Designing a nanobody against an archaeal MoaD/ThiS family protein

The target is a MoaD/ThiS family protein from a Thermoprotei archaeon. Its binding site combines several strands, an N-terminal loop and helix, and the C-terminal tail.

Target sequence: MKVNVYFYGVLKKFAGYSHIEVEVEENTSIKKLVRAVIKKINKADFAERFYDRNRDFVKPDIVVLINDKDINLLEGEKTIIKEGNKIVFIPSIHGG

Starting nanobody: EVQLVESGGGLVQAGGSLRLSCVASGITVEDSNLAWYRQPPGNERDWVATIVLRRLEYADSVKGRFTVSRDNAKNTLYLQMNSLEPEDTATYYCWDDSEQIWGQGTLVTVSS

In silico complex, binder last:
């Protein structure tokens, strides 16, 4: 199945795209999709900004939306995605 | 080439209001993750507010007094500042997270 993944803020710059299509197996969790995104982009600086090795998920400051709903209002990183879902990653902007 | 140009700063009395503008070129404000920061004299830059998609966030010190917004037709980000206090005196900067750039800043001075 195919899902559409959108990047905001600095993630656009590191990814080199504002949007990509990712092909994944049916009944894939958002956690597995994050791994597939890293593999598809295949850039070390993107992975360094995007992925938290200790959590095996996105950095804590990255908001994850599925069809405009924050995954914290769903089943978190275990939320199952479906074909045609719109996935959005937004890095938070705080203090500097 | 991406540019952010702030304007609207000036001298205002405590309790007053002021609206700042940040005109963007080279990016589309509607599709961007944008923020306002401020740098009080002799201090570091502090985050003030963020707008991305339909999400708005504010620093506790300005919540309820400041409002961030944008006009997509003018490709402009705004900061409406109400109930200004002397502690709001600072140079205010616009920030674009996609390109990691600052504007030149606009000075706001709040007198008692």
């Amino acid at each position: 199945m195919k899902v559409n993944v959108y990047f905001y803020g600095v993630l656009k710059k590191f990814a080199g795209y504002s949007h990509i299509e990712v092909e994944v197996e049916e009944n894939t969790s958002i956690k597995k999709l994050v791994r597939a995104v890293i593999k598809k982009i295949n850039k070390a600086d993107f992975a360094e900004r995007f992925y938290d090795r200790n959590r095996d998920f996105v950095k804590p400051d990255i908001v994850v939306l599925i069809n405009d709903k924050d995954i914290n209002l769903l089943e978190g990183e275990k939320t199952i995605i479906k074909e045609g879902n719109k996935i959005v990653f937004i890095p938070s902007i705080h203090g500097g | 080439e991406v540019q952010l140009v702030e304007s609207g700063g000036g001298l205002v009395q405590a309790g007053g209001s002021l609206r700042l503008s940040c005109v963007a070129s080279g990016i589309t404000v509607e599709d961007s993750n944008l923020a306002w920061y401020r740098q009080p004299p002799g201090n570091e830059r502090d985050w003030v507010a963020t707008i991305v998609l339909r999400r708005l966030e504010y620093a506790d010190s300005v919540k309820g007094r400041f409002t961030v917004s944008r006009d997509n037709a003018k490709n402009t980000l705004y900061l409406q500042m109400n109930s200004l206090e002397p502690e709001d005196t600072a140079t205010y900067y616009c920030w674009d997270d996609s390109e990691q750039i600052w504007g030149q800043g606009t000075l706001v001075t709040v007198s008692s």

All structures and outcomes here come from a structural model, so they are plausible predictions that no experiment has checked. Numbering runs sequentially along each chain rather than following an antibody scheme. Residues belong to the nanobody unless marked as the target's, and each mutant is made from, and compared with, the best design so far.

1. E57 in CDR2 hydrogen-bonds to target H94, and Q100 in CDR3 rests against target V10. What do E57R and Q100E do together? Prediction: Computed binding goes down. R57 only skims the target's tail, and S98 loses its hydrogen bond to target G9. New salt bridges, from E100 to target K13 and R54 to target D68, apparently do not compensate.

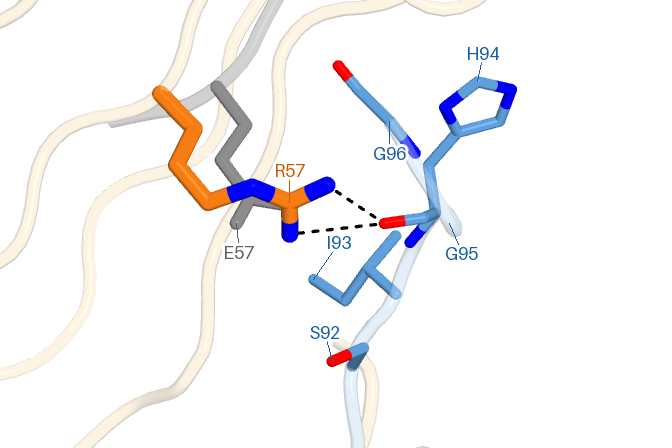
E57R beside target S92 to G96, with the old side chain gray, the new one orange and target residues blue. Throughout, dashed lines are the polar contacts of just the one model drawn; the description keeps to bonds found in a majority of the models.

2. D31 in CDR1 grazes target Y8 and K12, while S98 in CDR3 lies against target G9 and hydrogen-bonds to its backbone. How does a mutant with D31F and S98L fare? Prediction: Computed binding drops sharply, and no reliable binding position emerges. Either larger hydrophobic side chain may crowd this edge of the site.

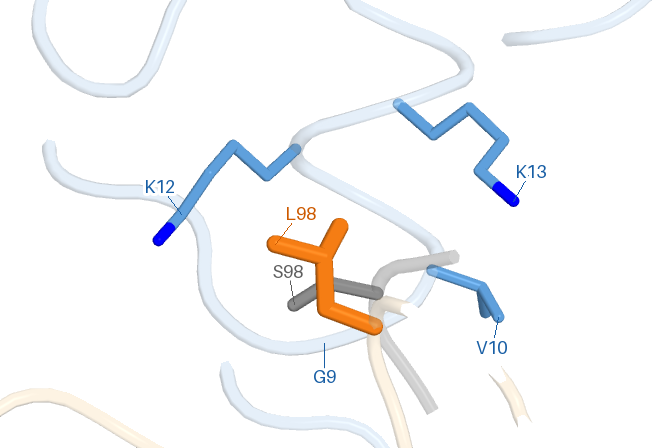
S98L near target G9, V10, K12 and K13.

3. R55 in CDR2 lightly brushes target V63, L65, D70 and I90. What is the effect of R55K? Prediction: The change is predicted to destabilize the complex. Lysine keeps the charge but only grazes target V63, suggesting that arginine's reach and broad, flat tip matter.

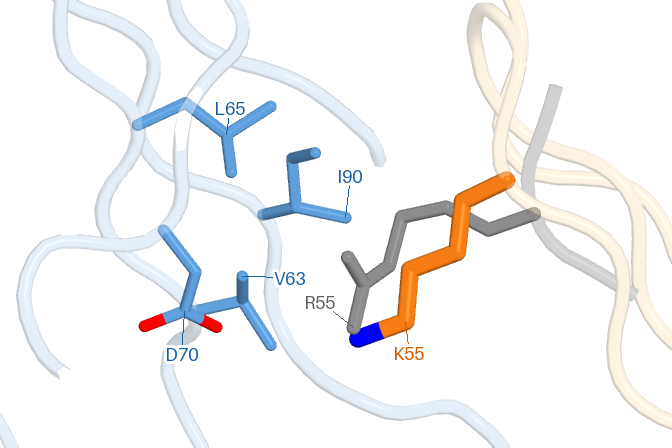
R55K with target V63, L65, D70 and I90.

4. V52 in CDR2 sits against target Y8 and I90, and E99 in CDR3 just reaches target K13. What follows from V52D with E99L? Prediction: The pair is predicted to destabilize the complex greatly, leaving its arrangement uncertain. Burying a charge against hydrophobic residues is a likely cost, though E99L may contribute.

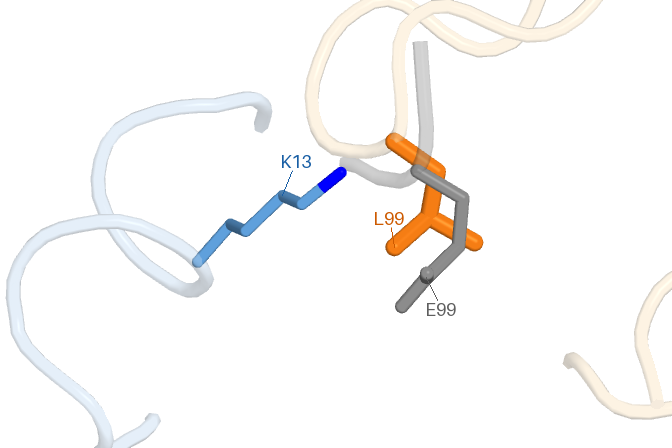
E99L near target K13, overlaid on the earlier design's pose.

5. D97 in CDR3 contacts target G9 and I93 and hydrogen-bonds to the backbone of target V10, while S98 bonds to target G9. What happens with D97E and S98Y? Prediction: Computed binding holds about level, and neither change is kept. E97 retains a hydrogen bond to target V10 and also reaches target P91. Y98 gives up serine's bond but touches target K12 and K13, and R54 pairs with target D68. Gains and losses may cancel.

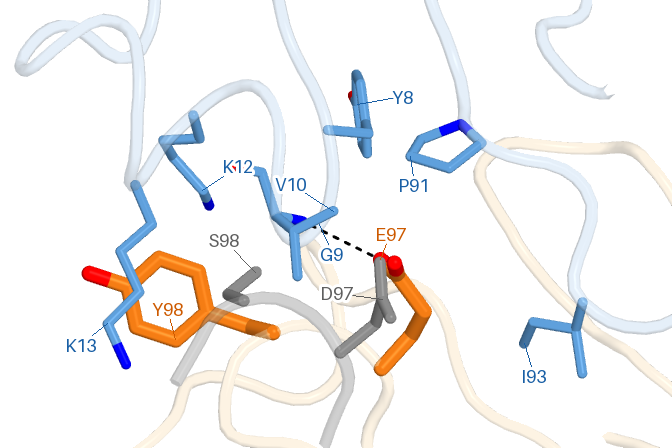
D97E and S98Y among target G9, V10, K12, K13, P91 and I93.

6. How does D97Q alone affect that contact with target G9, V10 and I93? Prediction: Computed binding falls steeply, with no dependable placement of the nanobody. Since the similarly sized glutamate is tolerated alongside S98Y, the lost charge is the likelier cause. A carboxylate is well suited to accepting hydrogen bonds from backbone NH groups.

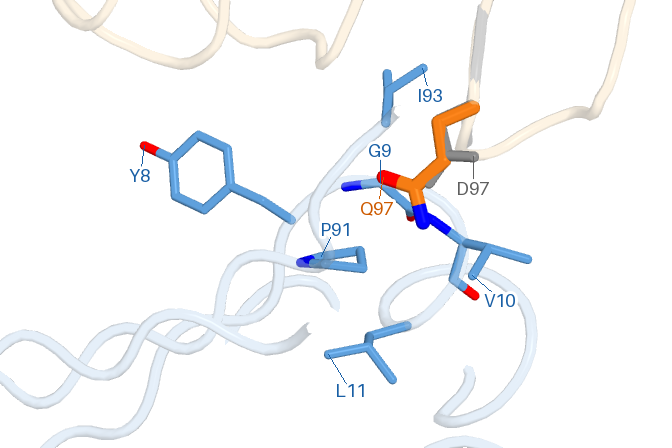
D97Q near target G9, V10 and I93, overlaid on the earlier design's pose.

7. R55 lies at the edge of target V63, L65, D70 and I90. What does R55N do? Prediction: Computed binding declines. Asparagine makes no consistent contact with the target and is probably too short, which agrees with the lysine result in favoring arginine's reach.

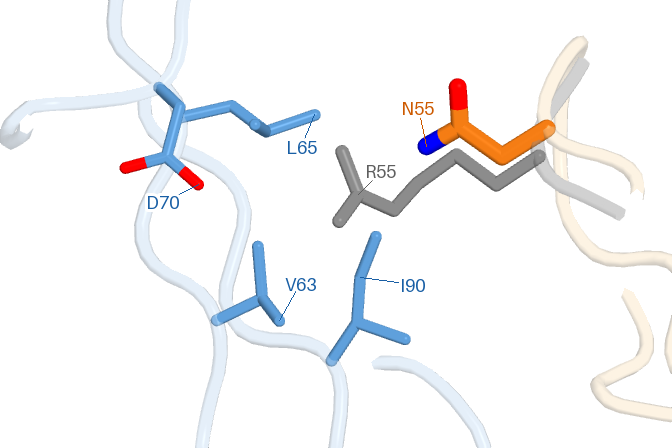
R55N with target V63, L65, D70 and I90.

8. N33 in CDR1 and T50 in CDR2 both touch target I93, and hydrogen-bond to the backbone of target P91 and I93, respectively. What comes of N33V with T50W? Prediction: Strong destabilization is predicted, and the model cannot settle on a complex. Both polar groups are replaced, and tryptophan may be too large beside the target's tail, but the two effects cannot be separated.

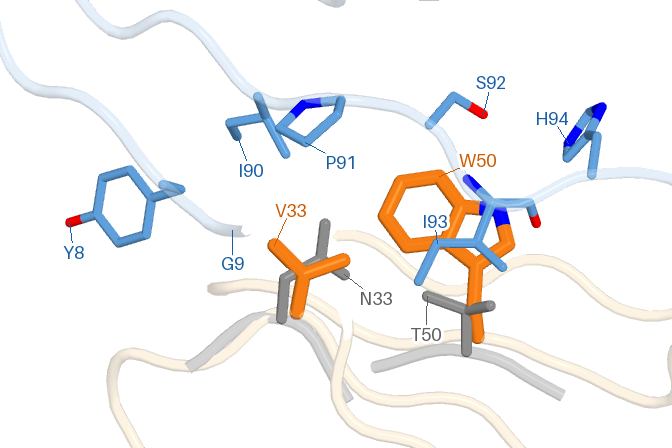
N33V and T50W around target P91, S92 and I93.

9. E57 hydrogen-bonds to target H94, and S98 to the backbone of target G9. What do E57K and S98A do? Prediction: Together they are predicted to stabilize the complex, and this mutant becomes the best design so far. K57 has no lasting target contact, while A98 still lies against target G9. Both hydrogen bonds seem dispensable, but the contacts neither explain the gain nor show which change supplies it.

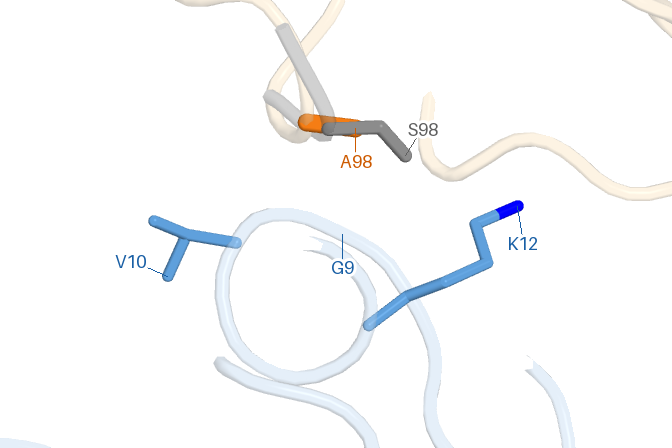
S98A beside target G9, V10 and K12.

10. W95 in CDR3 leans on target I93, and D97 contacts target G9, V10 and I93. How does the combination of W95I and D97A fare? Prediction: Computed binding goes far down, with no trustworthy docking arrangement. Losing the carboxylate fits the D97Q result, although removing the large aromatic ring could also undermine CDR3.

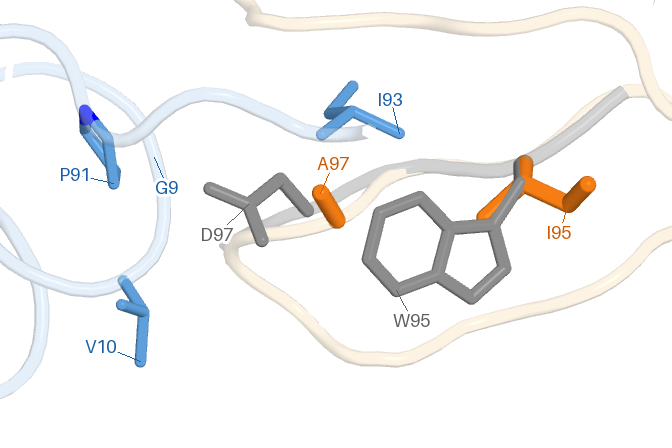
W95I and D97A near target G9, V10, P91 and I93, overlaid on the earlier design's pose.

11. N33 hydrogen-bonds to the backbone of target P91 and touches target I93. What is the effect of N33L? Prediction: Computed binding goes up, and N33L joins E57K and S98A in the best design so far. Leucine nestles against target G9, P91 and I93, while A35, Y37 and W95 lose their close contact with target I93. A well-fitting nonpolar side chain seems worth more here than the hydrogen bond.

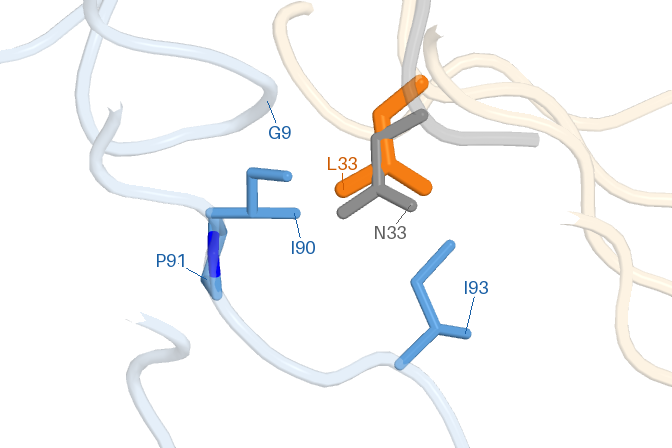
N33L with target G9, I90, P91 and I93.

12. L33 contacts target G9, P91 and I93, next to where D97 bonds to target V10. What happens with L33F and D97A? Prediction: The complex is predicted to be much less stable, and its geometry is unresolved. The missing carboxylate could account for this, so the mutant says little about phenylalanine itself.

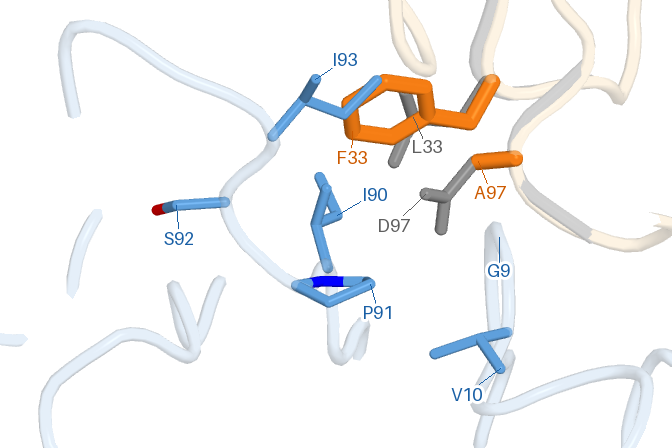
L33F and D97A near target G9, V10, P91 and I93, overlaid on the earlier design's pose.

13. E99 now lies against target K13 and forms a salt bridge with it. What does E99D do? Prediction: Computed binding is essentially unchanged, and E99 stays. Aspartate preserves the salt bridge, so charge appears to matter more than length.

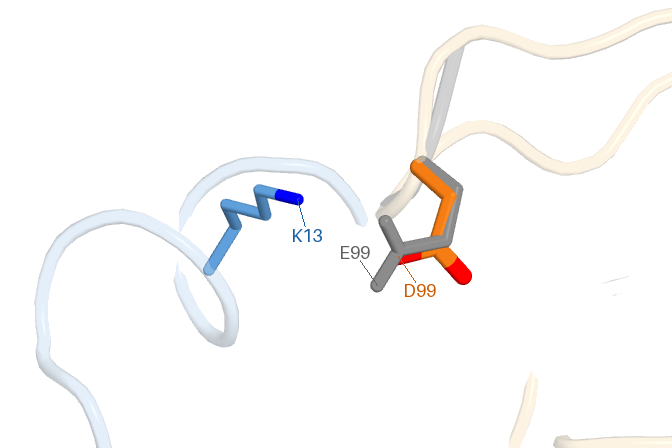
E99D beside target K13.

14. How does E99W affect the same pairing with target K13? Prediction: It is predicted to destabilize the complex. Tryptophan rests against the lysine but cannot form a salt bridge, and surface contact is apparently a poor substitute.

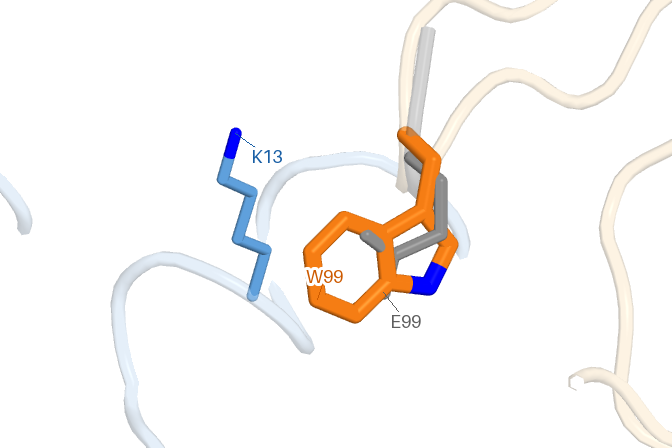
E99W beside target K13.

15. L33 and D97 both touch target G9 and I93, with L33 also on target P91 and D97 bonded to target V10. What follows from L33M with D97Q? Prediction: Computed binding goes down substantially. M33 keeps leucine's contacts, and L53 gains one with target V88. Q97 still bonds to target V10 but loses target I93. The earlier D97Q result makes that change the main suspect, and suggests that a neutral hydrogen bond is not enough.

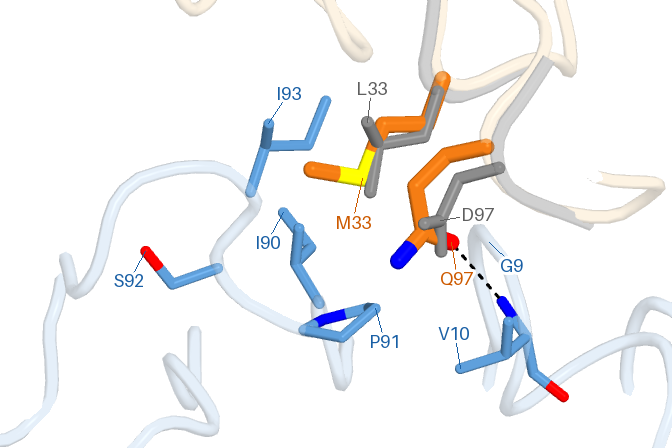
L33M and D97Q among target G9, V10, P91 and I93.

16. R54 in CDR2 now forms a salt bridge with target D68, while W95 only brushes target I93. What do R54K and W95I do? Prediction: A large destabilization is predicted, with no clear binding mode. Lysine may pair less well with the target's aspartate, or W95 may support the nanobody's own structure. Neither change is tested alone.

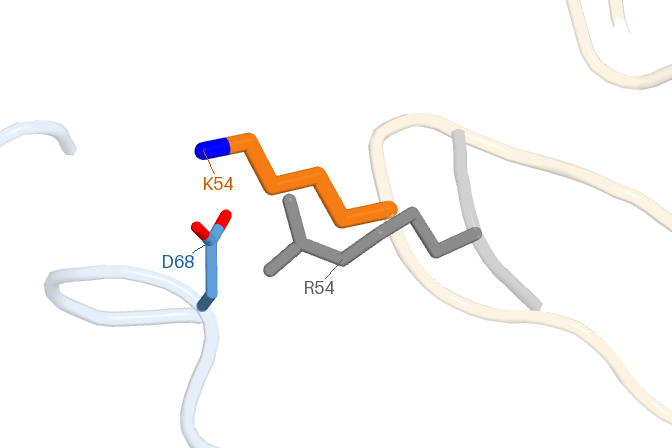
R54K near target D68.

17. L33 sits on target G9, P91 and I93, and L53 in CDR2 on target Y8. What comes of L33I with L53P? Prediction: Computed binding drops heavily, and the nanobody's placement is uncertain. Proline may distort CDR2, or isoleucine's branch near the backbone may fit poorly where leucine sits.

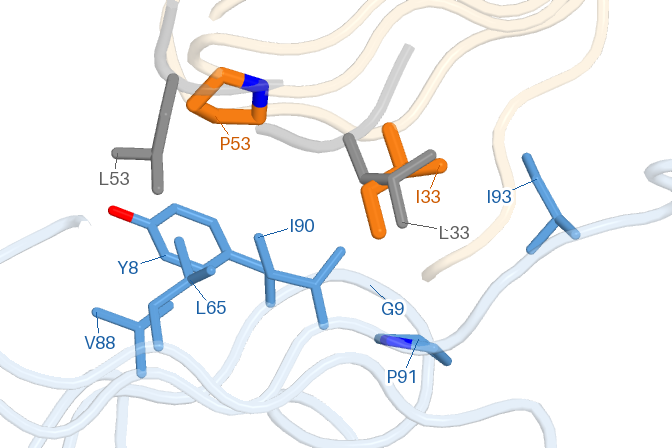
L33I and L53P near target Y8, G9, P91 and I93.

The best design overall is mutant 11, which carries N33L, E57K and S98A. It is predicted to bind far better than the starting nanobody, with moderate confidence in the modelled interface.

Final nanobody: EVQLVESGGGLVQAGGSLRLSCVASGITVEDSLLAWYRQPPGNERDWVATIVLRRLKYADSVKGRFTVSRDNAKNTLYLQMNSLEPEDTATYYCWDDAEQIWGQGTLVTVSS

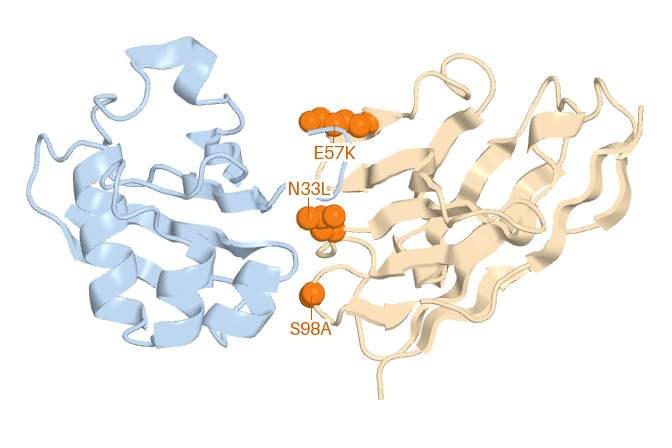
The final complex, with the target pale blue, the nanobody pale orange and the side chains that differ from the start as orange spheres.

For this target, the predictions favor a nonpolar center bordered by charged partners. Leucine at 33 covers target G9, P91 and I93, with T50 and W47 along the target's tail. V52 and L53 cover target Y8, and V52 also reaches target I90. The predictions also favor an acidic residue at 97 for the backbone of target V10, another at 99 for target K13, and arginine at 55 near target L65. R54 pairs with target D68, while alanine at 98 and lysine at 57 are supported only as a pair.

The clearest things to avoid are neutralizing position 97, replacing R55 with a shorter side chain and trading the charge at 99 for bulk. Aspartate at 52, proline at 53, tryptophan at 50 and isoleucine at 95 also warrant caution, although each is seen only alongside another change.